Designing a nanobody against a charged face of a Cro/CI family regulator

How do you grip a surface where acidic and basic side chains sit side by side, with little hydrophobic area between them? Each charge that gets covered gives up water and needs something in return. That is the problem at this site on a Cro/CI family transcriptional regulator from Bacillota, and the binder is a 123-residue nanobody. Every structure and binding effect described here is a computational prediction, not a measurement.

The target sequence, possibly one domain of the protein: MKIMIDDLLKEKDRTRYWLAKEVRITYPNLCNLADRKTASIKFEIMERICTALECTPNELLGWNQRE

The starting nanobody: DVQLVESGGGLVQPGGSLRLSCAASGFTVSTYRMGWFRQAPGKEREFIGAIRAFSGFTFYAVSEWGRFTISRDNSKNTLYLQMNSLRPEDTAVYYCAARPPGSRGYYDYFNYWGQGTLVTVSS

Modelled complex:
């Protein structure tokens, strides 16, 4: 399991900057999430990210993913 | 012009294996999200799984864990579905689908579709 923010952004042709604005968090906070530097994500932030990227939590976290 | 052409369907006995191919043209398969769906007679079309654009990680509908494997061969611009341990309930028309970068929609939304290939699992 690993956070897939950059993969999803690339597939949506969007930037981290756009996502930070869309979900109303600071750019550094988003970068920490995307760089996998955090051990957790608030439920509310996860919901906003999934809405913005049009994905499920499983897709965001790579839960049902194989390498 | 984007085109997807599935092949490899046919009649197979229960417990058998089959590999479906999806030849793509008009785009490079590694730059699109590619997916497989199926539709059994009288049923709604069902998402099987997909391969992410660029990174190539695969993800699957939970009900298909372990029996089906999605892969792509970039040199042949082709997507594959390897199906093992086939059962009669796997009988369906199987569809290849493609999604360009920047498209709206959730994980099972795709812009381009093939014509489908029939897989029949029967003794």
């Amino acid at each position: 399991m690993k956070i897939m923010i950059d993969d999803l952004l690339k597939e949506k042709d969007r930037t981290r900057y756009w996502l930070a604005k869309e979900v109303r968090i600071t750019y550094p906070n988003l970068c920490n999430l995307a760089d996998r530097k955090t051990a957790s994500i608030k439920f509310e932030i996860m919901e906003r990210i999934c809405t913005a990227l049009e994905c499920t939590p499983n897709e965001l976290l790579g839960w049902n993913q194989r390498e | 012009d984007v085109q997807l052409v599935e092949s490899g369907g046919g009649l197979v006995q229960p417990g058998g294996s089959l590999r479906l191919s999806c030849a793509a043209s008009g785009f490079t398969v590694s730059t699109y999200r590619m997916g497989w769906f199926r539709q059994a007679p009288g049923k709604e079309r069902e998402f099987i799984g997909a391969i992410r654009a660029f990174s190539g990680f695969t993800f699957y509908a939970v009900s298909e864990w372990g029996r089906f494997t999605i892969s792509r061969d970039n040199s042949k611009n082709t997507l594959y579905l390897q199906m093992n341990s086939l059962r009669p309930e796997d009988t369906a028309v199987y569809y290849c689908a493609a999604r360009p970068p920047g498209s709206r929609g959730y994980y099972d939304y795709f812009n381009y579709w093939g014509q489908g290939t029939l897989v029949t699992v029967s003794s």

Numbering is sequential along each chain and follows no antibody scheme. At the start, the binder's Arg33 in CDR1 forms salt bridges with target Glu11 and Glu59. CDR2 spans the target's first helix and C-terminal tail, the framework also meets that tail, and CDR3 runs past target Glu11, Lys12 and Glu54. Each candidate makes one swap in the best design so far.

The first candidate changes arginine 99 to tyrosine in CDR3, and the complex is predicted to hold together far less tightly than the starting one. Arg99 sits near target Lys12, so removing a like charge looks attractive on paper. Yet the variant has no reliable placement on the target, and the contacts don't explain why.

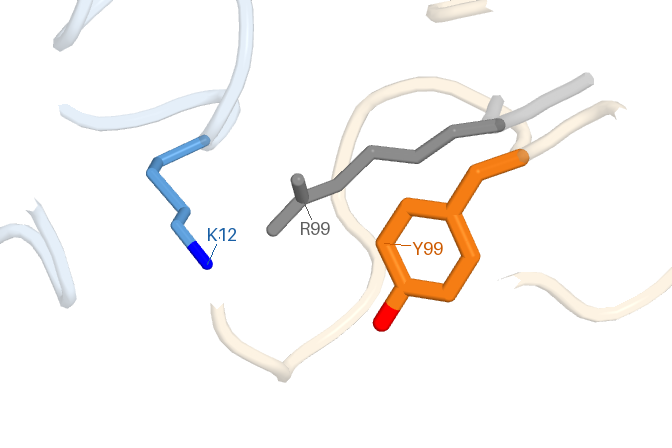
Arginine 99 to tyrosine near target Lys12, with the old side chain in gray, the new one in orange and target residues in blue. Each close-up shows one of several predicted models, with close polar atoms joined by dashes; a bond that most other predictions lack is treated as absent in the text.

Engineered into the starting design, tyrosine 106 to proline greatly loosens predicted binding. This CDR3 tyrosine rests against target Glu54 and Cys55, while the proline variant settles into no dependable arrangement. Proline both removes the aromatic ring and restricts the backbone, and either could matter.

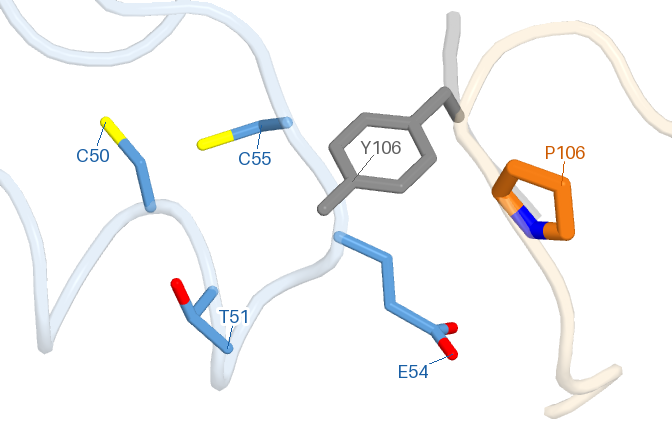
Tyrosine 106 to proline, with target Cys50, Thr51, Glu54 and Cys55.

With arginine 104 to aspartate, modelled engagement of the target wanes. A CDR3 salt bridge to target Glu54 becomes a meeting of two negative charges, the likely cause. The binder also loses the backbone hydrogen bond from Gly105 to target Lys12 and the contact from Arg52 to target Met4.

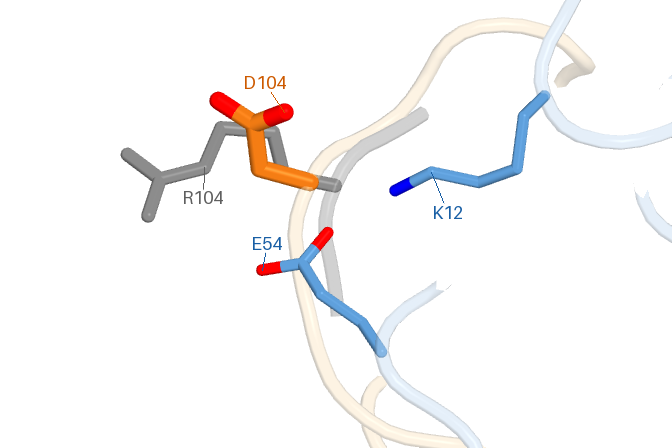
Arginine 104 to aspartate, with target Lys12 and Glu54.

If we change serine 55 to histidine, what we see is much looser predicted binding. The serine, in CDR2, hydrogen-bonds to target Asp7. The histidine variant cannot be placed with confidence, perhaps because a ring is too bulky where a small hydroxyl fits.

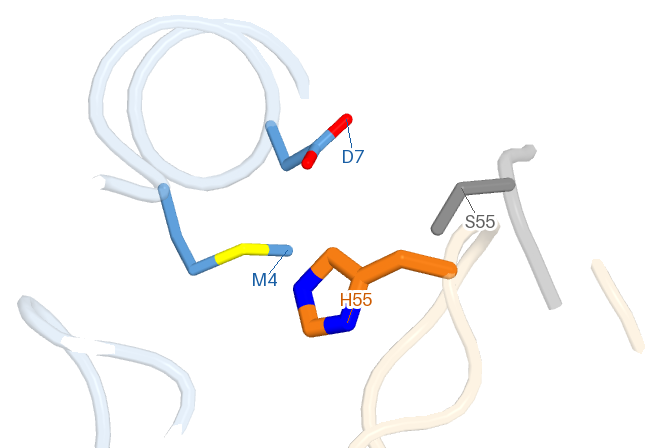
Serine 55 to histidine, with target Met4 and Asp7.

When phenylalanine 59 to isoleucine goes into the starting design, computed binding declines steeply. This CDR2 ring lies against target Gln65. A branched side chain may be a poor substitute for its flat face, though the new complex is too uncertain to show what isoleucine touches.

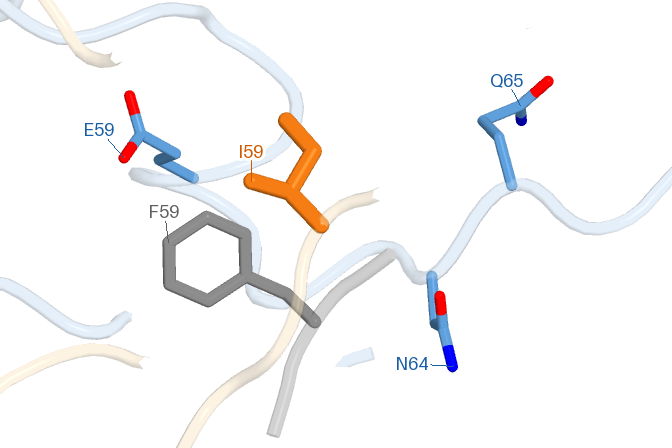
Phenylalanine 59 to isoleucine, with target Glu59, Asn64 and Gln65.

The proline 100 to isoleucine candidate is predicted to bind far less tightly than the starting design. Pro100 makes no steady contact with the target, and the variant has no trustworthy docked position, so contacts offer no explanation. Proline's rigidity may help shape CDR3.

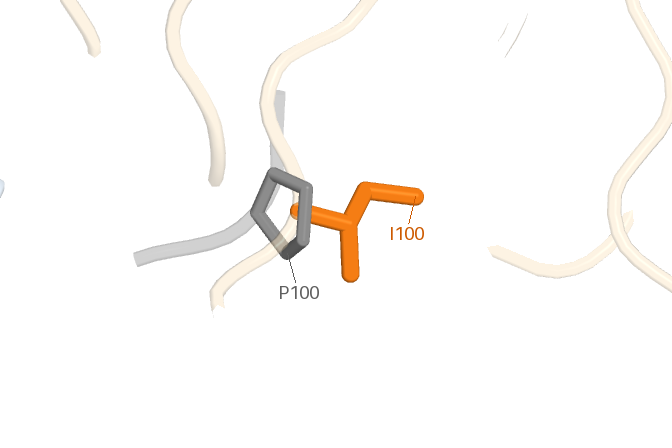
Proline 100 to isoleucine, with the variant laid onto the earlier design's pose.

Built into the same design, tyrosine 106 to leucine loosens modelled binding. The loss is milder than with proline, but again a defined contact with target Glu54 and Cys55 gives way to an uncertain complex. Taken together, the two swaps suggest that a nonpolar side chain alone cannot replace tyrosine's broad, polar-tipped ring.

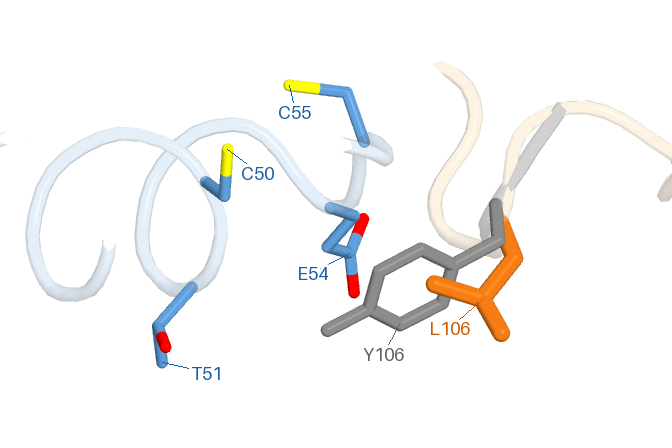
Tyrosine 106 to leucine, with target Cys50, Thr51, Glu54 and Cys55.

With serine 55 to tyrosine, predicted engagement falls sharply. Tyrosine keeps a hydroxyl, but carries it much farther from the backbone than the one that bonds to target Asp7. As with histidine, no convincing bound arrangement emerges, which is consistent with limited room.

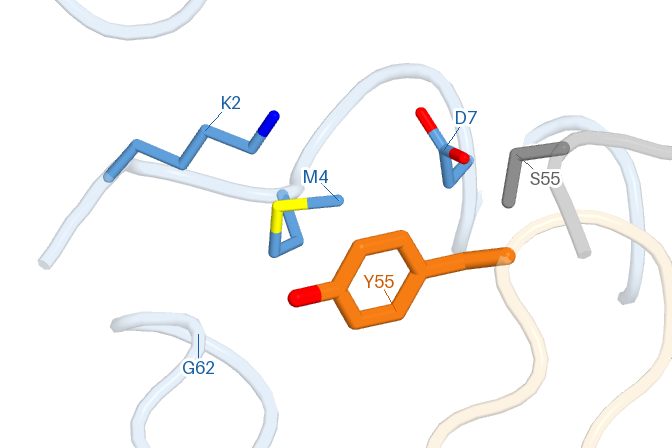
Serine 55 to tyrosine, with target Lys2, Met4, Asp7 and Gly62.

If we change threonine 58 to glutamate in CDR2, we get looser computed binding. The threonine's backbone pairs with that of target Arg66, whereas the glutamate's backbone bonds to target Asn64, and the new charge gains no salt bridge. The binder's Arg52 trades target Met4 and Gln65 for Leu8 and a salt bridge to Asp7, its Phe57 leaves target Gln65, and its Arg33 settles against target Glu11. The gains apparently don't repay the disturbance along the tail, and the starting design remains the best so far.

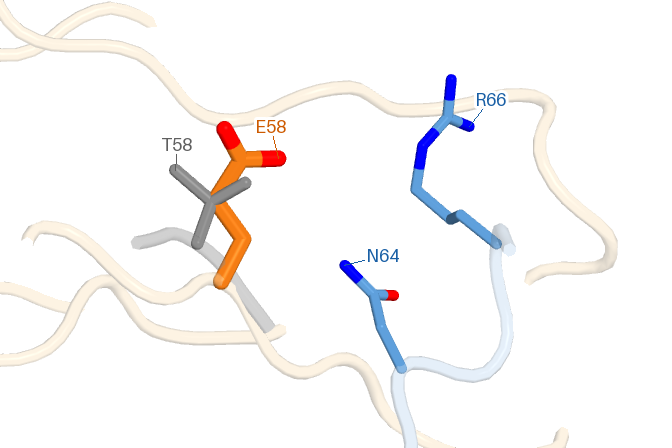
Threonine 58 to glutamate, with target Asn64 and Arg66.

When arginine 52 to histidine is introduced, predicted binding improves. The CDR2 arginine touches target Met4, forms a salt bridge with Glu11, and hydrogen-bonds to Gln65 and the Glu59 backbone. Histidine instead nestles against target Leu8, Glu11 and Glu59, with a hydrogen bond to Glu59. The binder's Phe57 gains target Gly62 while leaving Gln65 and Glu67, and its Ser55 still touches target Asp7 but without the hydrogen bond. A compact fit seems worth more here than a salt bridge, possibly because the binder's Arg33 already pairs with both glutamates. His52 is carried forward.

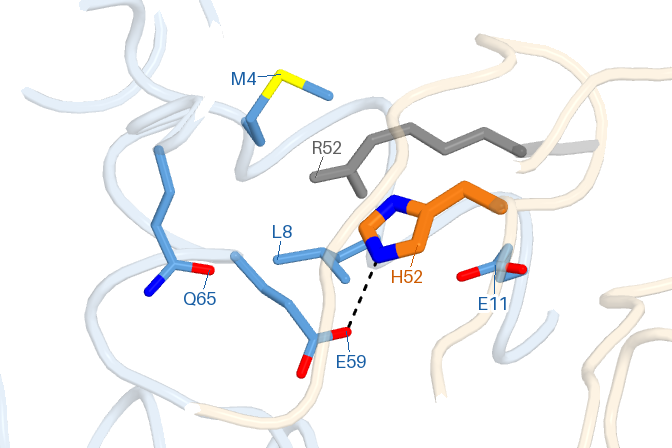
Arginine 52 to histidine, with target Met4, Leu8, Glu11, Glu59 and Gln65.

The serine 55 to alanine candidate is predicted to bind far less tightly than the His52 design. Serine sits against target Asp7, while alanine only grazes it, and the binder's Phe57 slips from target Gly62 back to Gln65. Since both larger residues also fare badly, albeit alongside Arg52, the position appears to need small size and a polar tip together.

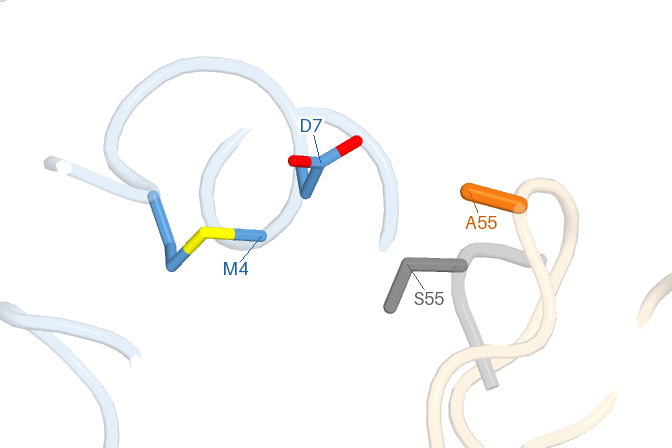
Serine 55 to alanine, with target Met4 and Asp7.

Engineered into the best design so far, tyrosine 107 to histidine roughly preserves predicted binding. Either ring at this CDR3 position leans on target Thr56. The histidine variant adds a backbone-to-backbone hydrogen bond with target Glu54, but to no clear benefit, so Tyr107 stays.

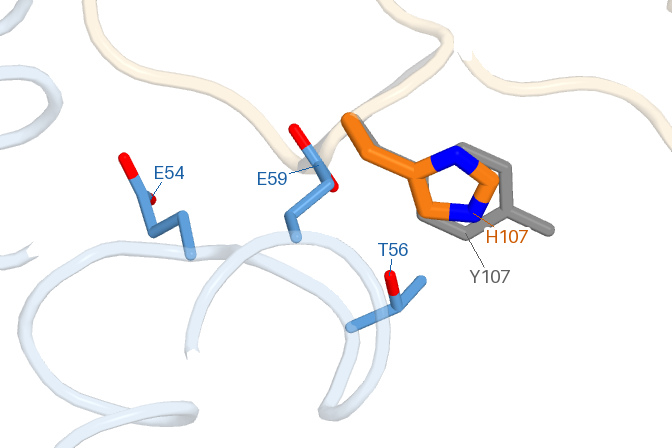
Tyrosine 107 to histidine, with target Glu54, Thr56 and Glu59.

With tyrosine 107 to asparagine, modelled engagement drops a long way. The ring's contact with target Thr56 gives way to glancing encounters with Glu54, Thr56 and Glu59. Given that histidine is tolerated, the likely requirement is a ring large enough to cover the threonine.

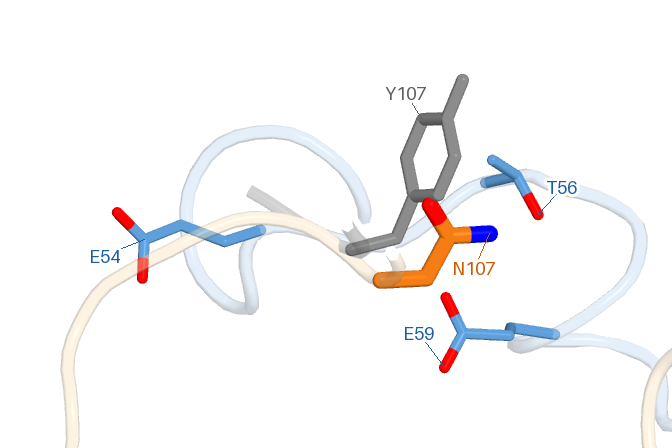
Tyrosine 107 to asparagine, with target Glu54, Thr56 and Glu59.

If we change histidine 52 to serine, the prediction is looser binding. Serine just brushes target Glu11, giving up histidine's fit against Leu8 and Glu59 and its hydrogen bond. So histidine's advantage over arginine is probably more than shortness: the side chain still has to fill the space.

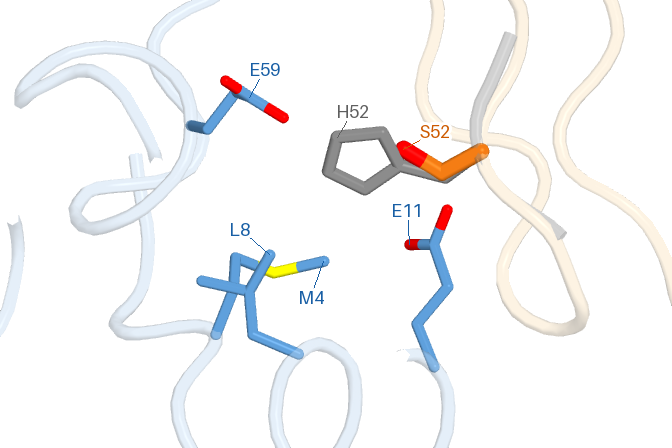
Histidine 52 to serine, with target Met4, Leu8, Glu11 and Glu59.

When phenylalanine 57 to lysine goes into the best design so far, computed binding declines. The CDR2 ring lies among target Met4, Glu59, Gly62, Trp63 and Asn64. Lysine instead forms a salt bridge with target Asp7 and touches Gln65, but approaches the target's positive Arg36. Elsewhere, the binder's Ser55 regains its hydrogen bond to target Asp7, its Phe59 and Tyr60 pick up target Asn64, and its His52 loses target Leu8. The added contacts seem not to make up for the lost aromatic packing and the nearby like charge.

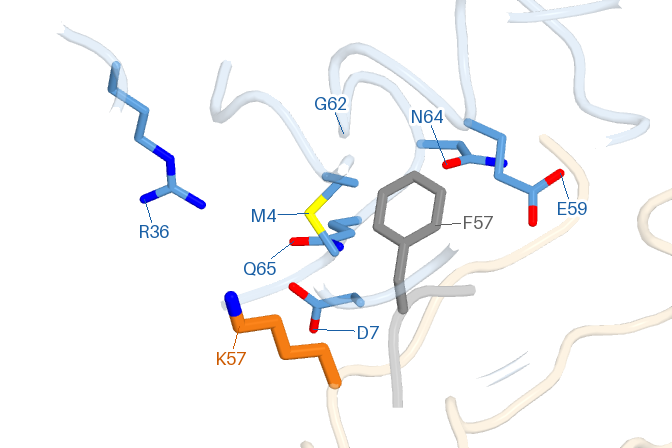
Phenylalanine 57 to lysine, with target Met4, Asp7, Arg36, Glu59, Gly62, Asn64 and Gln65.

The serine 103 to arginine candidate is predicted to bind more tightly than the best design so far. Either residue at this CDR3 position hydrogen-bonds to target Lys12 through its backbone, so the contacts don't account for the gain. Longer-range attraction to the site's acidic residues is one possibility. Arg103 is kept.

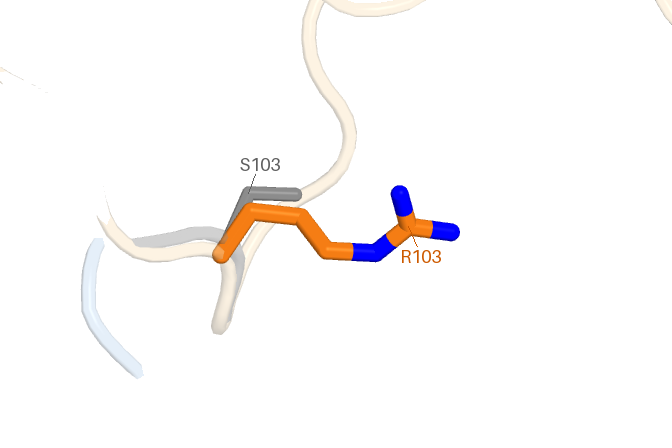
Serine 103 to arginine in close-up.

The best design overall combines arginine 52 to histidine with serine 103 to arginine. It is predicted to bind far better than the start, and its interface is modelled with confidence.

Its sequence: DVQLVESGGGLVQPGGSLRLSCAASGFTVSTYRMGWFRQAPGKEREFIGAIHAFSGFTFYAVSEWGRFTISRDNSKNTLYLQMNSLRPEDTAVYYCAARPPGRRGYYDYFNYWGQGTLVTVSS

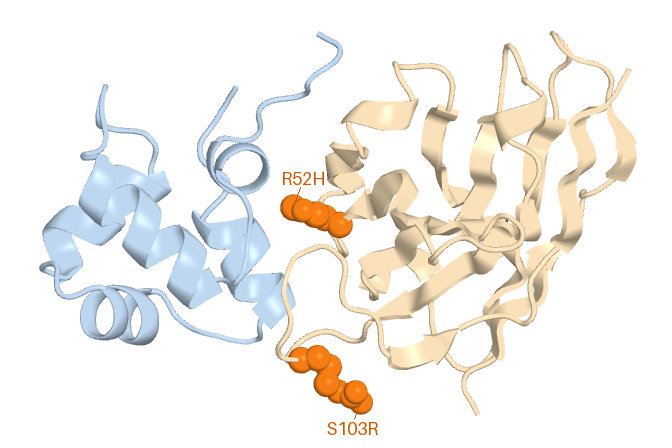
The whole final complex, with the target in pale blue, the binder in pale orange and the changed side chains, His52 and Arg103, as orange spheres.

So what does this target want? The predictions favor positive binder residues facing its glutamates: Arg104 at Glu54 and, though no swap tests it, Arg33 at Glu11 and Glu59. In CDR2 they favor a compact hydrogen-bonding ring at 52, a small hydroxyl at 55, threonine over glutamate at 58, and aromatic rings at 57 and 59. In CDR3, whose backbone bonds to target Glu11, Lys12 and Glu54, they favor arginine at 103, tyrosine at 106, and tyrosine or histidine at 107. They argue against putting an acid opposite target Glu54, trading interface rings for non-aromatic side chains, or assuming that the binder's Arg99 and Pro100 are expendable because they show no helpful contact.